Side-chain substitutions in a minibinder against gluconokinase

The target is gluconokinase, the enzyme that phosphorylates gluconate, and the binder is a 69-residue miniprotein. Every structure and binding outcome here is a computed prediction, with no measured affinity behind it.

Target sequence: MLHTQQVKVLIVMGVAGSGKTTLARALVDGSILGLAEFLDADSFHSQSNIDKMSQGLPLTDQDRLPWLKSISTKMISISTISTNVQWIILACSCLKRLYRDTLCHAVHPIESRIVYLECRQDIIVQRIQARQGHFVGLNLVQSQFDALEAPSPTSEPGTIVLDGSKPVDVLCQDLKRLFAGIQV

Starting binder: MRRSNWTRPERRREARGSLEFAKFMLEVALGRVREAERTGAPPAELRSAEGFYRAVLRFIDDALAELAA

A model of the two together, with the target as the first chain:
Amino acid sequence: MLHTQQVKVLIVMGVAGSGKTTLARALVDGSILGLAEFLDADSFHSQSNIDKMSQGLPLTDQDRLPWLKSISTKMISISTISTNVQWIILACSCLKRLYRDTLCHAVHPIESRIVYLECRQDIIVQRIQARQGHFVGLNLVQSQFDALEAPSPTSEPGTIVLDGSKPVDVLCQDLKRLFAGIQV
Amino acid sequence: MRRSNWTRPERRREARGSLEFAKFMLEVALGRVREAERTGAPPAELRSAEGFYRAVLRFIDDALAELAA
Repeated sequence: MLHTQQVKVLIVMGVAGSGKTTLARALVDGSILGLAEFLDADSFHSQSNIDKMSQGLPLTDQDRLPWLKSISTKMISISTISTNVQWIILACSCLKRLYRDTLCHAVHPIESRIVYLECRQDIIVQRIQARQGHFVGLNLVQSQFDALEAPSPTSEPGTIVLDGSKPVDVLCQDLKRLFAGIQV
Repeated sequence: MRRSNWTRPERRREARGSLEFAKFMLEVALGRVREAERTGAPPAELRSAEGFYRAVLRFIDDALAELAA
């Protein structure tokens, strides 16, 4: 039985270029939802995974196993050690439902919520081209949309879907209102 | 070239890696079902835990099918 619940997890997910890391960082730095700790899932990759990604090689399930374990272990550690943190805000693509489910169930009884930054592919392409201008970037965009199993409040109850084309400050205020209205 | 030209050893290695990943997911899923039962969790939480468990079983079946091919 849960008799003490000190921290919750917010997983900010979306394809590369959706603004998930920017939003997650803004929520933490501005204390929008209260005192929070920021985690970037990409920082949990082993050097072997980083090397594969830098060579353009896809990661396998075996490559992702220690990565998922490390993220979930860190979140549990924060919930146990930190006494004043109200939120862990994780920026993670989590494009496949099974990966989202694994993370959420692995950290139980810590409550978790999914924020999906939905963004049309053409907007993602424009953002990537503005930053990189490389053909390789376009292939990455297509592969991410091919992999995406978009969550919805119907299929994954409690999911919050936001328009990823909106400015970050607007998205922060939308989330602030949603969580303030819940009072919980 | 398409992934259909993988060698048999390459397909087997990938499938074994997926089964190792599935082992972790299964441990998580079983732990969640046991905890939900032990604590008398609401029916929605139990259904969520059971749904995850079934999704992991389907993933295992897919990996075993790849291993057998």

The starting design lays two helices against a mostly helical patch of the target. On binder helix 1, E14 touches target T60 and S18 hydrogen-bonds to target D61. Binder F21, F24, M25 and V28 cover a largely nonpolar strip that includes target L65, L68, L98, Y99, T102 and A106, while binder R32 reaches target H105 and H108. From binder helix 2, F52 and F59 flank target L98.

Each mutant is built on the baseline, meaning the best design so far, and compared with it. Substitutions always refer to the binder.

1. The first mutant combines F21A, F24L, M25L and S48K. Binder F21 lies against target D61, L65, L68 and Y99, F24 against L65, K69 and T102, and M25 against L98 and T102; S48 grazes target H105. The set is predicted to impair binding. The binder adopts a different pose, with A21 at target H105 and A106, L24 at D101 and L25 at L65 and L98. Shrinking both aromatic side chains probably spoils the original fit.

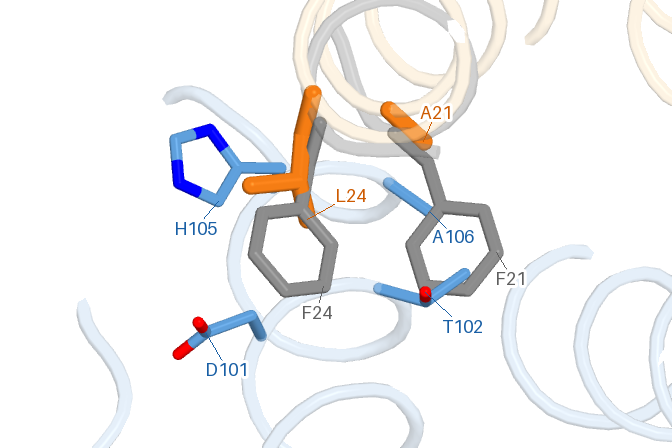
F21A and F24L near target D101, T102, H105 and A106, with the old binder laid onto the new pose; in close-ups, old side chains are gray, new ones orange and target residues blue. Each close-up shows one of several predicted models, with close polar atoms joined by dashes; the discussion ignores those that don't recur across predictions.

2. Next come V28I and A55R. Binder V28 rests on target H105 and A106, and A55 only brushes target L98. Binding is predicted to improve, and both substitutions enter the baseline. I28 keeps the same partners with an extra carbon, while R55 forms a salt bridge with target D101 and lies along target R97. The bridge and snugger packing plausibly outweigh repulsion between the arginines, though neither substitution is tested alone.

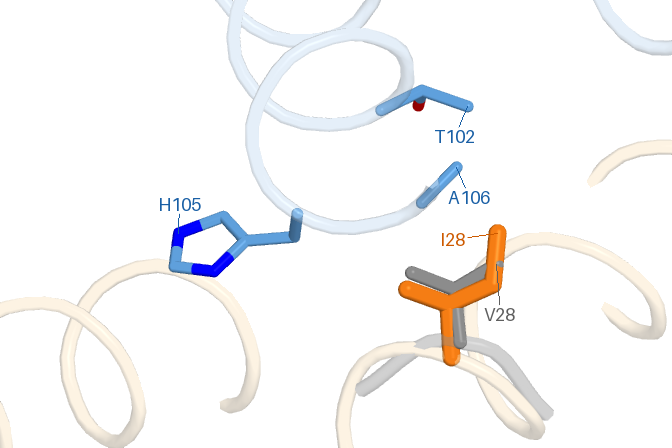
V28I beside target T102, H105 and A106.

3. This mutant carries E14H, F21E, S48D and R55K. Binder E14 touches target T60, F21 sits by target L65 and L68, S48 skims target H105, and R55 pairs with target D101. A large impairment of binding is predicted. H14 leaves T60, E21 retains only target Y99, now with a hydrogen bond, and binder F59 loses target D61. K55 preserves the salt bridge, so a likelier problem is the carboxylate at 21, in a nonpolar site near the acidic D61.

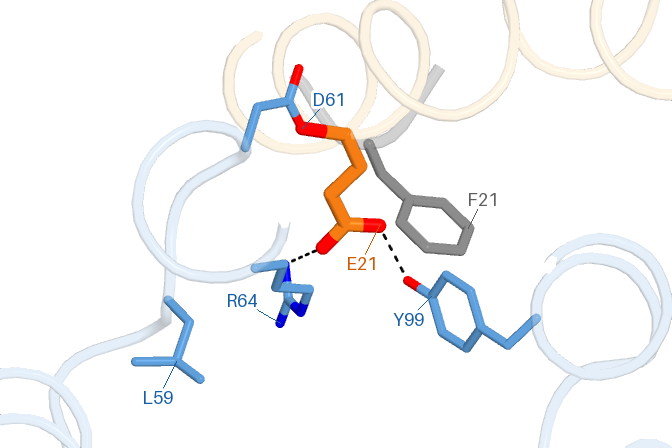
F21E with target L59, D61, R64 and Y99, the old binder laid onto the new pose.

4. Here the substitutions are E20M, F21I, I28L and E35L. Binder E20 and E35 lightly touch target L65 and H108 respectively, F21 reaches target L68 and Y99, and I28 covers target H105 and A106. Together they are predicted to impair binding greatly. M20 gains target Q62 and L35 gains target P109, but the pose shifts: I21 lacks L68 and Y99, and binder F52 loses target L98. Added grease at the rim apparently cannot offset a disturbed center.

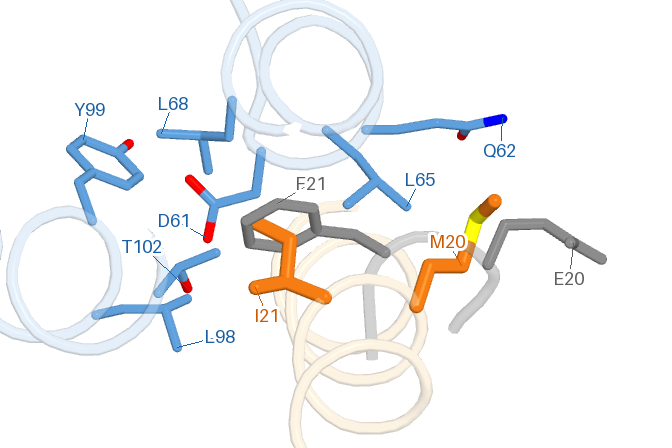
F21I and E20M among target D61, Q62, L65, L68, L98, Y99 and T102.

5. I28F is paired with F59K. Binder I28 meets target H105 and A106, and F59 leans on target D61 and L98. The prediction is severely impaired binding. K59 makes a salt bridge with D61 but approaches the like charge of target K96. F28 keeps its partners, while binder F24 loses target T102 and M25 loses L98. Either crowding at 28 or the missing ring at 59 could be responsible.

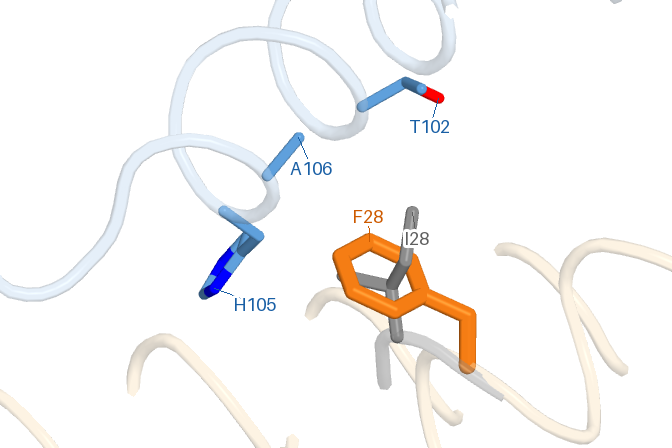
I28F against target T102, H105 and A106.

6. E14Q, G17D, E20R and F24M all fall on helix 1. Binder E14 contacts target T60, G17 and E20 graze target Q62 and L65 respectively, and F24 spans target L65, K69 and T102. They are predicted to impair binding sharply. No reliable pose emerges, so there are no new contacts to interpret; losing the ring at 24 and crowding at 17 are possibilities.

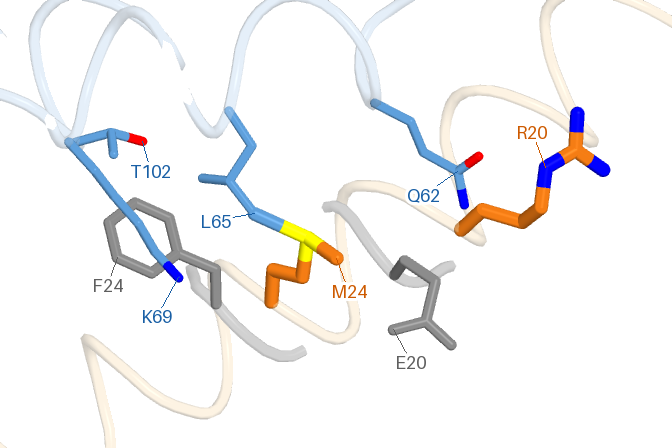
F24M and E20R with target Q62, L65, K69 and T102.

7. The next set is E14Q, F21K, R32Y and F52W. Binder E14 sits by target T60 and F21 by target L65 and L68; R32 hydrogen-bonds to target H105, and F52 covers target L98, D101 and H105. Predicted binding is heavily impaired, and the binder cannot be placed with confidence. A charge among the leucines could be costly, as could the changes at 32 and 52.

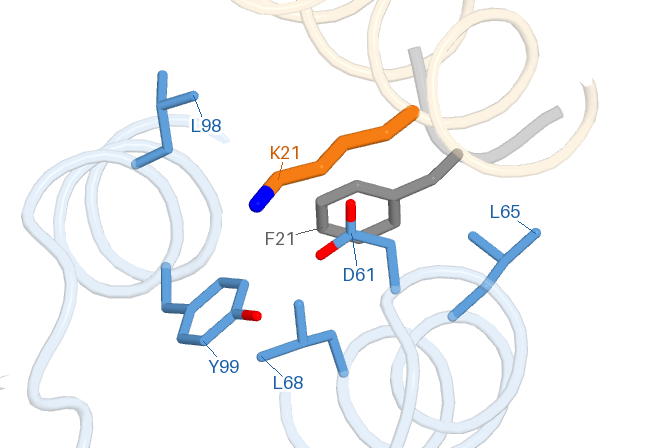
F21K near target D61, L65, L68, L98 and Y99, the mutant laid onto the earlier design's pose.

8. Now consider E14Q, F21M, R32M and R55H. These replace binder residues touching, in turn, target T60, the patch around L68, the H105 and H108 pair, and R97 with D101. This combination is predicted to impair binding substantially. In a shifted pose, M21 meets target L65, P66 and K69, and H55 hydrogen-bonds to target Q62. The salt bridge to D101 and the hydrogen bonds from binder 18 and 32 disappear, suggesting that these polar links help hold the helices in place.

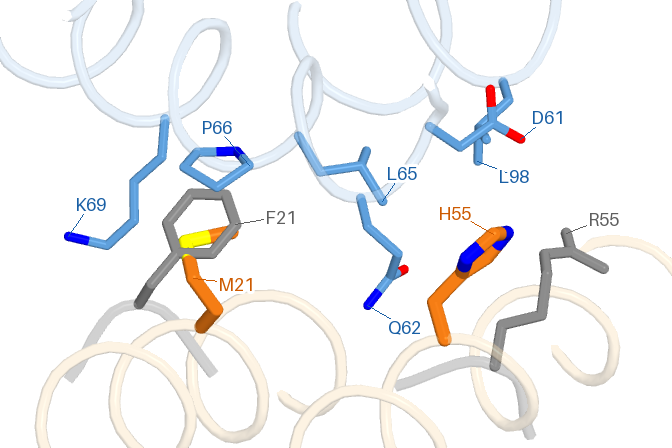
F21M and R55H with target D61, Q62, L65, P66, K69 and L98, the old binder laid onto the new pose.

9. G17N, S18N, R32T and F52E arrive together. Binder G17 is just within reach of target Q62, S18 and R32 hydrogen-bond to target D61 and H105 respectively, and F52 overlies target L98 and D101. The mutant is predicted to impair binding markedly. Its placement is uncertain, but swapping a ring for a negative charge near D101 is one plausible cause.

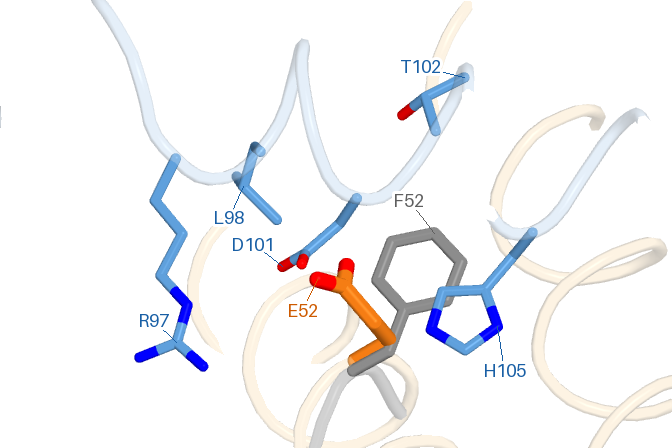
F52E near target R97, L98, D101, T102 and H105, the mutant laid onto the earlier design's pose.

10. This mutant has R2K, E14D, F21L and A22G. Binder R2, in a loop, touches target P58, E14 touches T60, and F21 contacts D61, L65, L68 and Y99; A22 has no lasting partner. The changes are predicted to improve binding, and all four join the baseline. K2 lets go, D14 only brushes T60, and L21 keeps D61 and L65. Binder S18 now nestles against D61, and M25 gains target T102. Smaller side chains may let the helix settle closer, though the contacts do not clearly explain the gain.

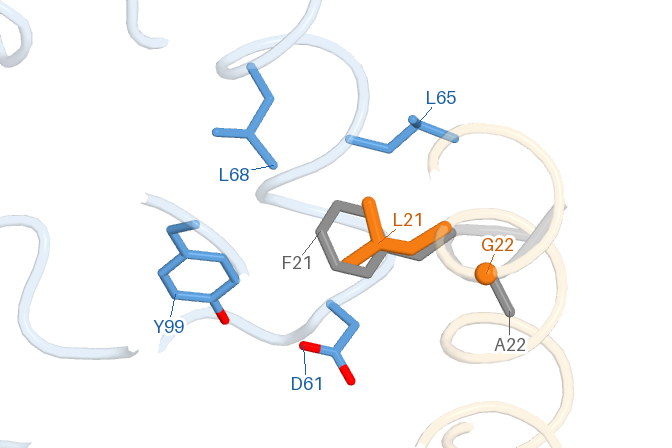
F21L and A22G with target D61, L65, L68 and Y99.

11. E20P accompanies F24W. Binder E20 skims target L65, and F24 lies across target L65, K69 and T102. Predicted binding is essentially unchanged, so the baseline stays. W24 additionally reaches target L68, P20 still skims L65, and binder D14 nears the like charge of target D61. The larger ring fits, but any benefit may be offset by that repulsion or by proline in a helix.

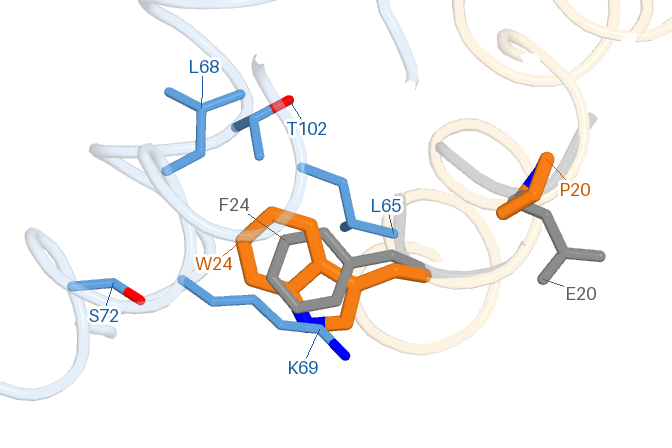
F24W and E20P with target L65, L68, K69, S72 and T102.

12. F24W is now combined with F59I. Binder F24 has the same partners as before, and F59 touches target D61 and L98. The pair is predicted to impair binding strongly. W24 again adds target L68, whereas I59 keeps L98 but loses D61. Since mutant 11 tolerates tryptophan, suspicion falls on the shorter, branched isoleucine.

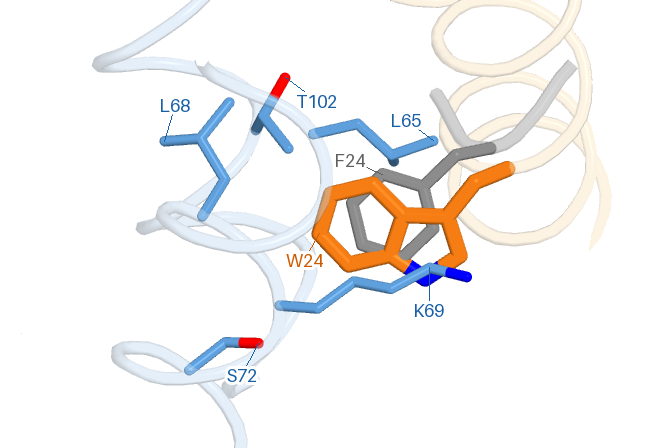
F24W among target L65, L68, K69, S72 and T102.

13. Here F24W comes with L30R. Binder F24 rests on target L65, K69 and T102, while L30 makes no persistent target contact. No real change in binding is predicted, and neither substitution is kept. W24 reaches target L68 and R30 stays off the interface, which suggests that the extra ring surface earns little.

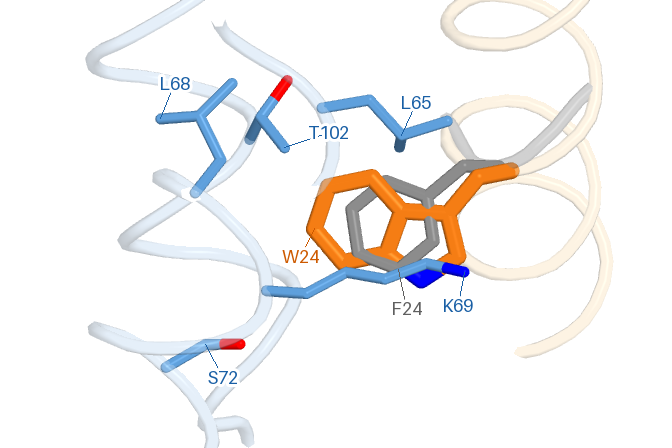
F24W beside target L65, L68, K69, S72 and T102.

14. The substitutions are D14A and R32K. Binder D14 grazes target T60; R32 hydrogen-bonds to target H105 and lies against both H105 and H108. The result is a large predicted impairment of binding. A14 loses its contact, and K32 retains the hydrogen bond and H108 but no longer packs against H105. Arginine's flat guanidinium group may suit histidine rings better, although D14A could contribute.

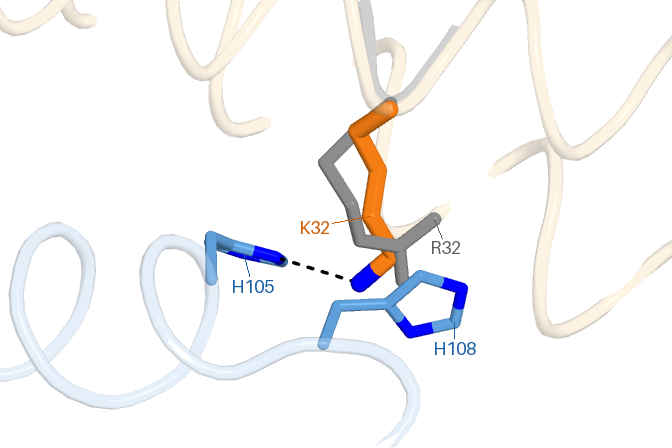
R32K with target H105 and H108.

15. This mutant joins E20P and F59I. Binder E20 brushes target L65, and F59 covers target D61 and L98. Binding is predicted to be greatly impaired. I59 again loses D61, and binder S18 no longer nestles against it. E20P and F24W are tolerated together, yet each fares badly with F59I, strongly implicating the loss of phenylalanine at 59.

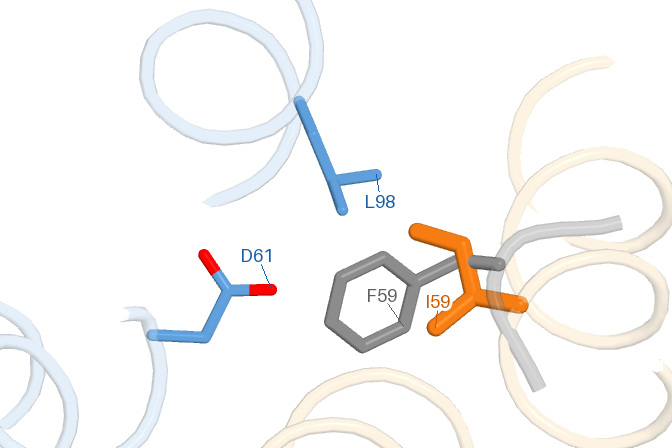
F59I with target D61 and L98.

16. G17E, G22A, F24W and L57M are made together. Binder G17 lightly touches target D61 and Q62, F24 contacts target L65, K69 and T102, and G22 and L57 lack lasting partners. They are predicted to impair binding considerably. E17 presses on Q62, W24 adds target L68, and A22 and M57 stay clear. With W24 tolerated elsewhere, bulk and negative charge near D61 make E17 a suspect, but effects from 22 or 57 cannot be excluded.

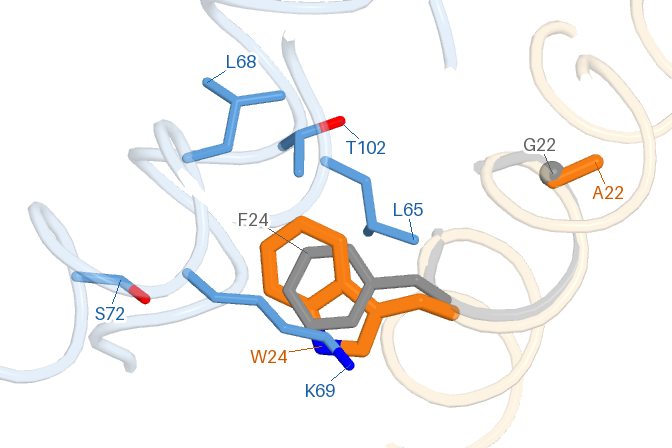
F24W and G22A with target L65, L68, K69, S72 and T102.

17. L21F is combined with G31R. Binder L21 touches target D61 and L65, and G31 has no stable contact. Predicted binding stays about level, and the baseline is retained. F21 recovers target L68 and Y99, and R31 grazes target H105 and A106, but binder S18 loosens against D61 and M25 loses target T102. This looks like an even trade, and it cautions against crediting F21L alone for the gain in mutant 10.

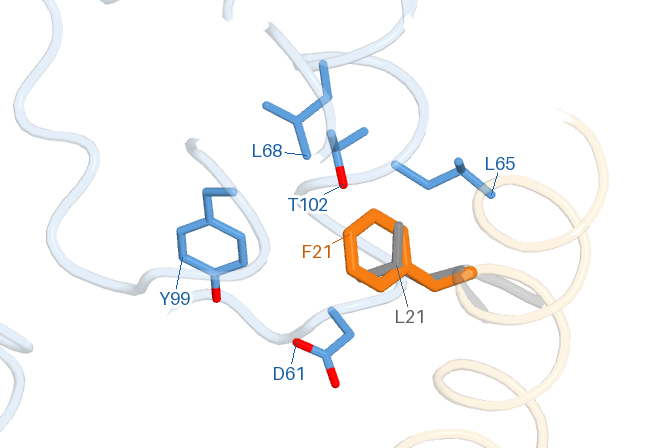
L21F among target D61, L65, L68, Y99 and T102.

The best design overall is mutant 10, which differs from the start by R2K, E14D, F21L, A22G, V28I and A55R. It is predicted to bind far better than the starting design, with a confidently modelled interface.

Final binder: MKRSNWTRPERRRDARGSLELGKFMLEIALGRVREAERTGAPPAELRSAEGFYRRVLRFIDDALAELAA

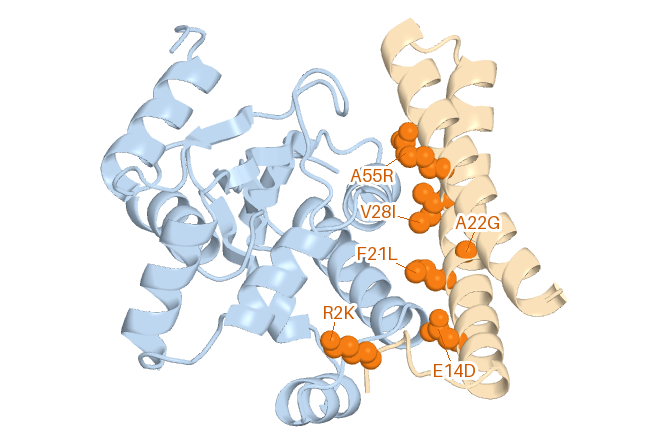
The whole final complex, with the target pale blue, the binder pale orange and side chains that differ from the start shown as orange spheres.

For this target, the predictions favor a nonpolar center over target L65, L98, T102 and A106. On the binder, that means leucine or phenylalanine at 21, phenylalanine or tryptophan at 24, methionine at 25, isoleucine at 28, and phenylalanine at 52 and 59. Around it they favor serine at 18 to hydrogen-bond with target D61, arginine at 32 against target H105 and H108, and arginine at 55 to pair with target D101.

The best-supported warning is against replacing binder F59 with isoleucine. More tentatively, because these substitutions always come with others, the predictions argue against charge at binder 21, 52 or 59, alanine at 21, enlarging G17, and giving up R32, even for lysine. A new salt bridge or extra rim contact is not expected to help if it costs the packing at the center.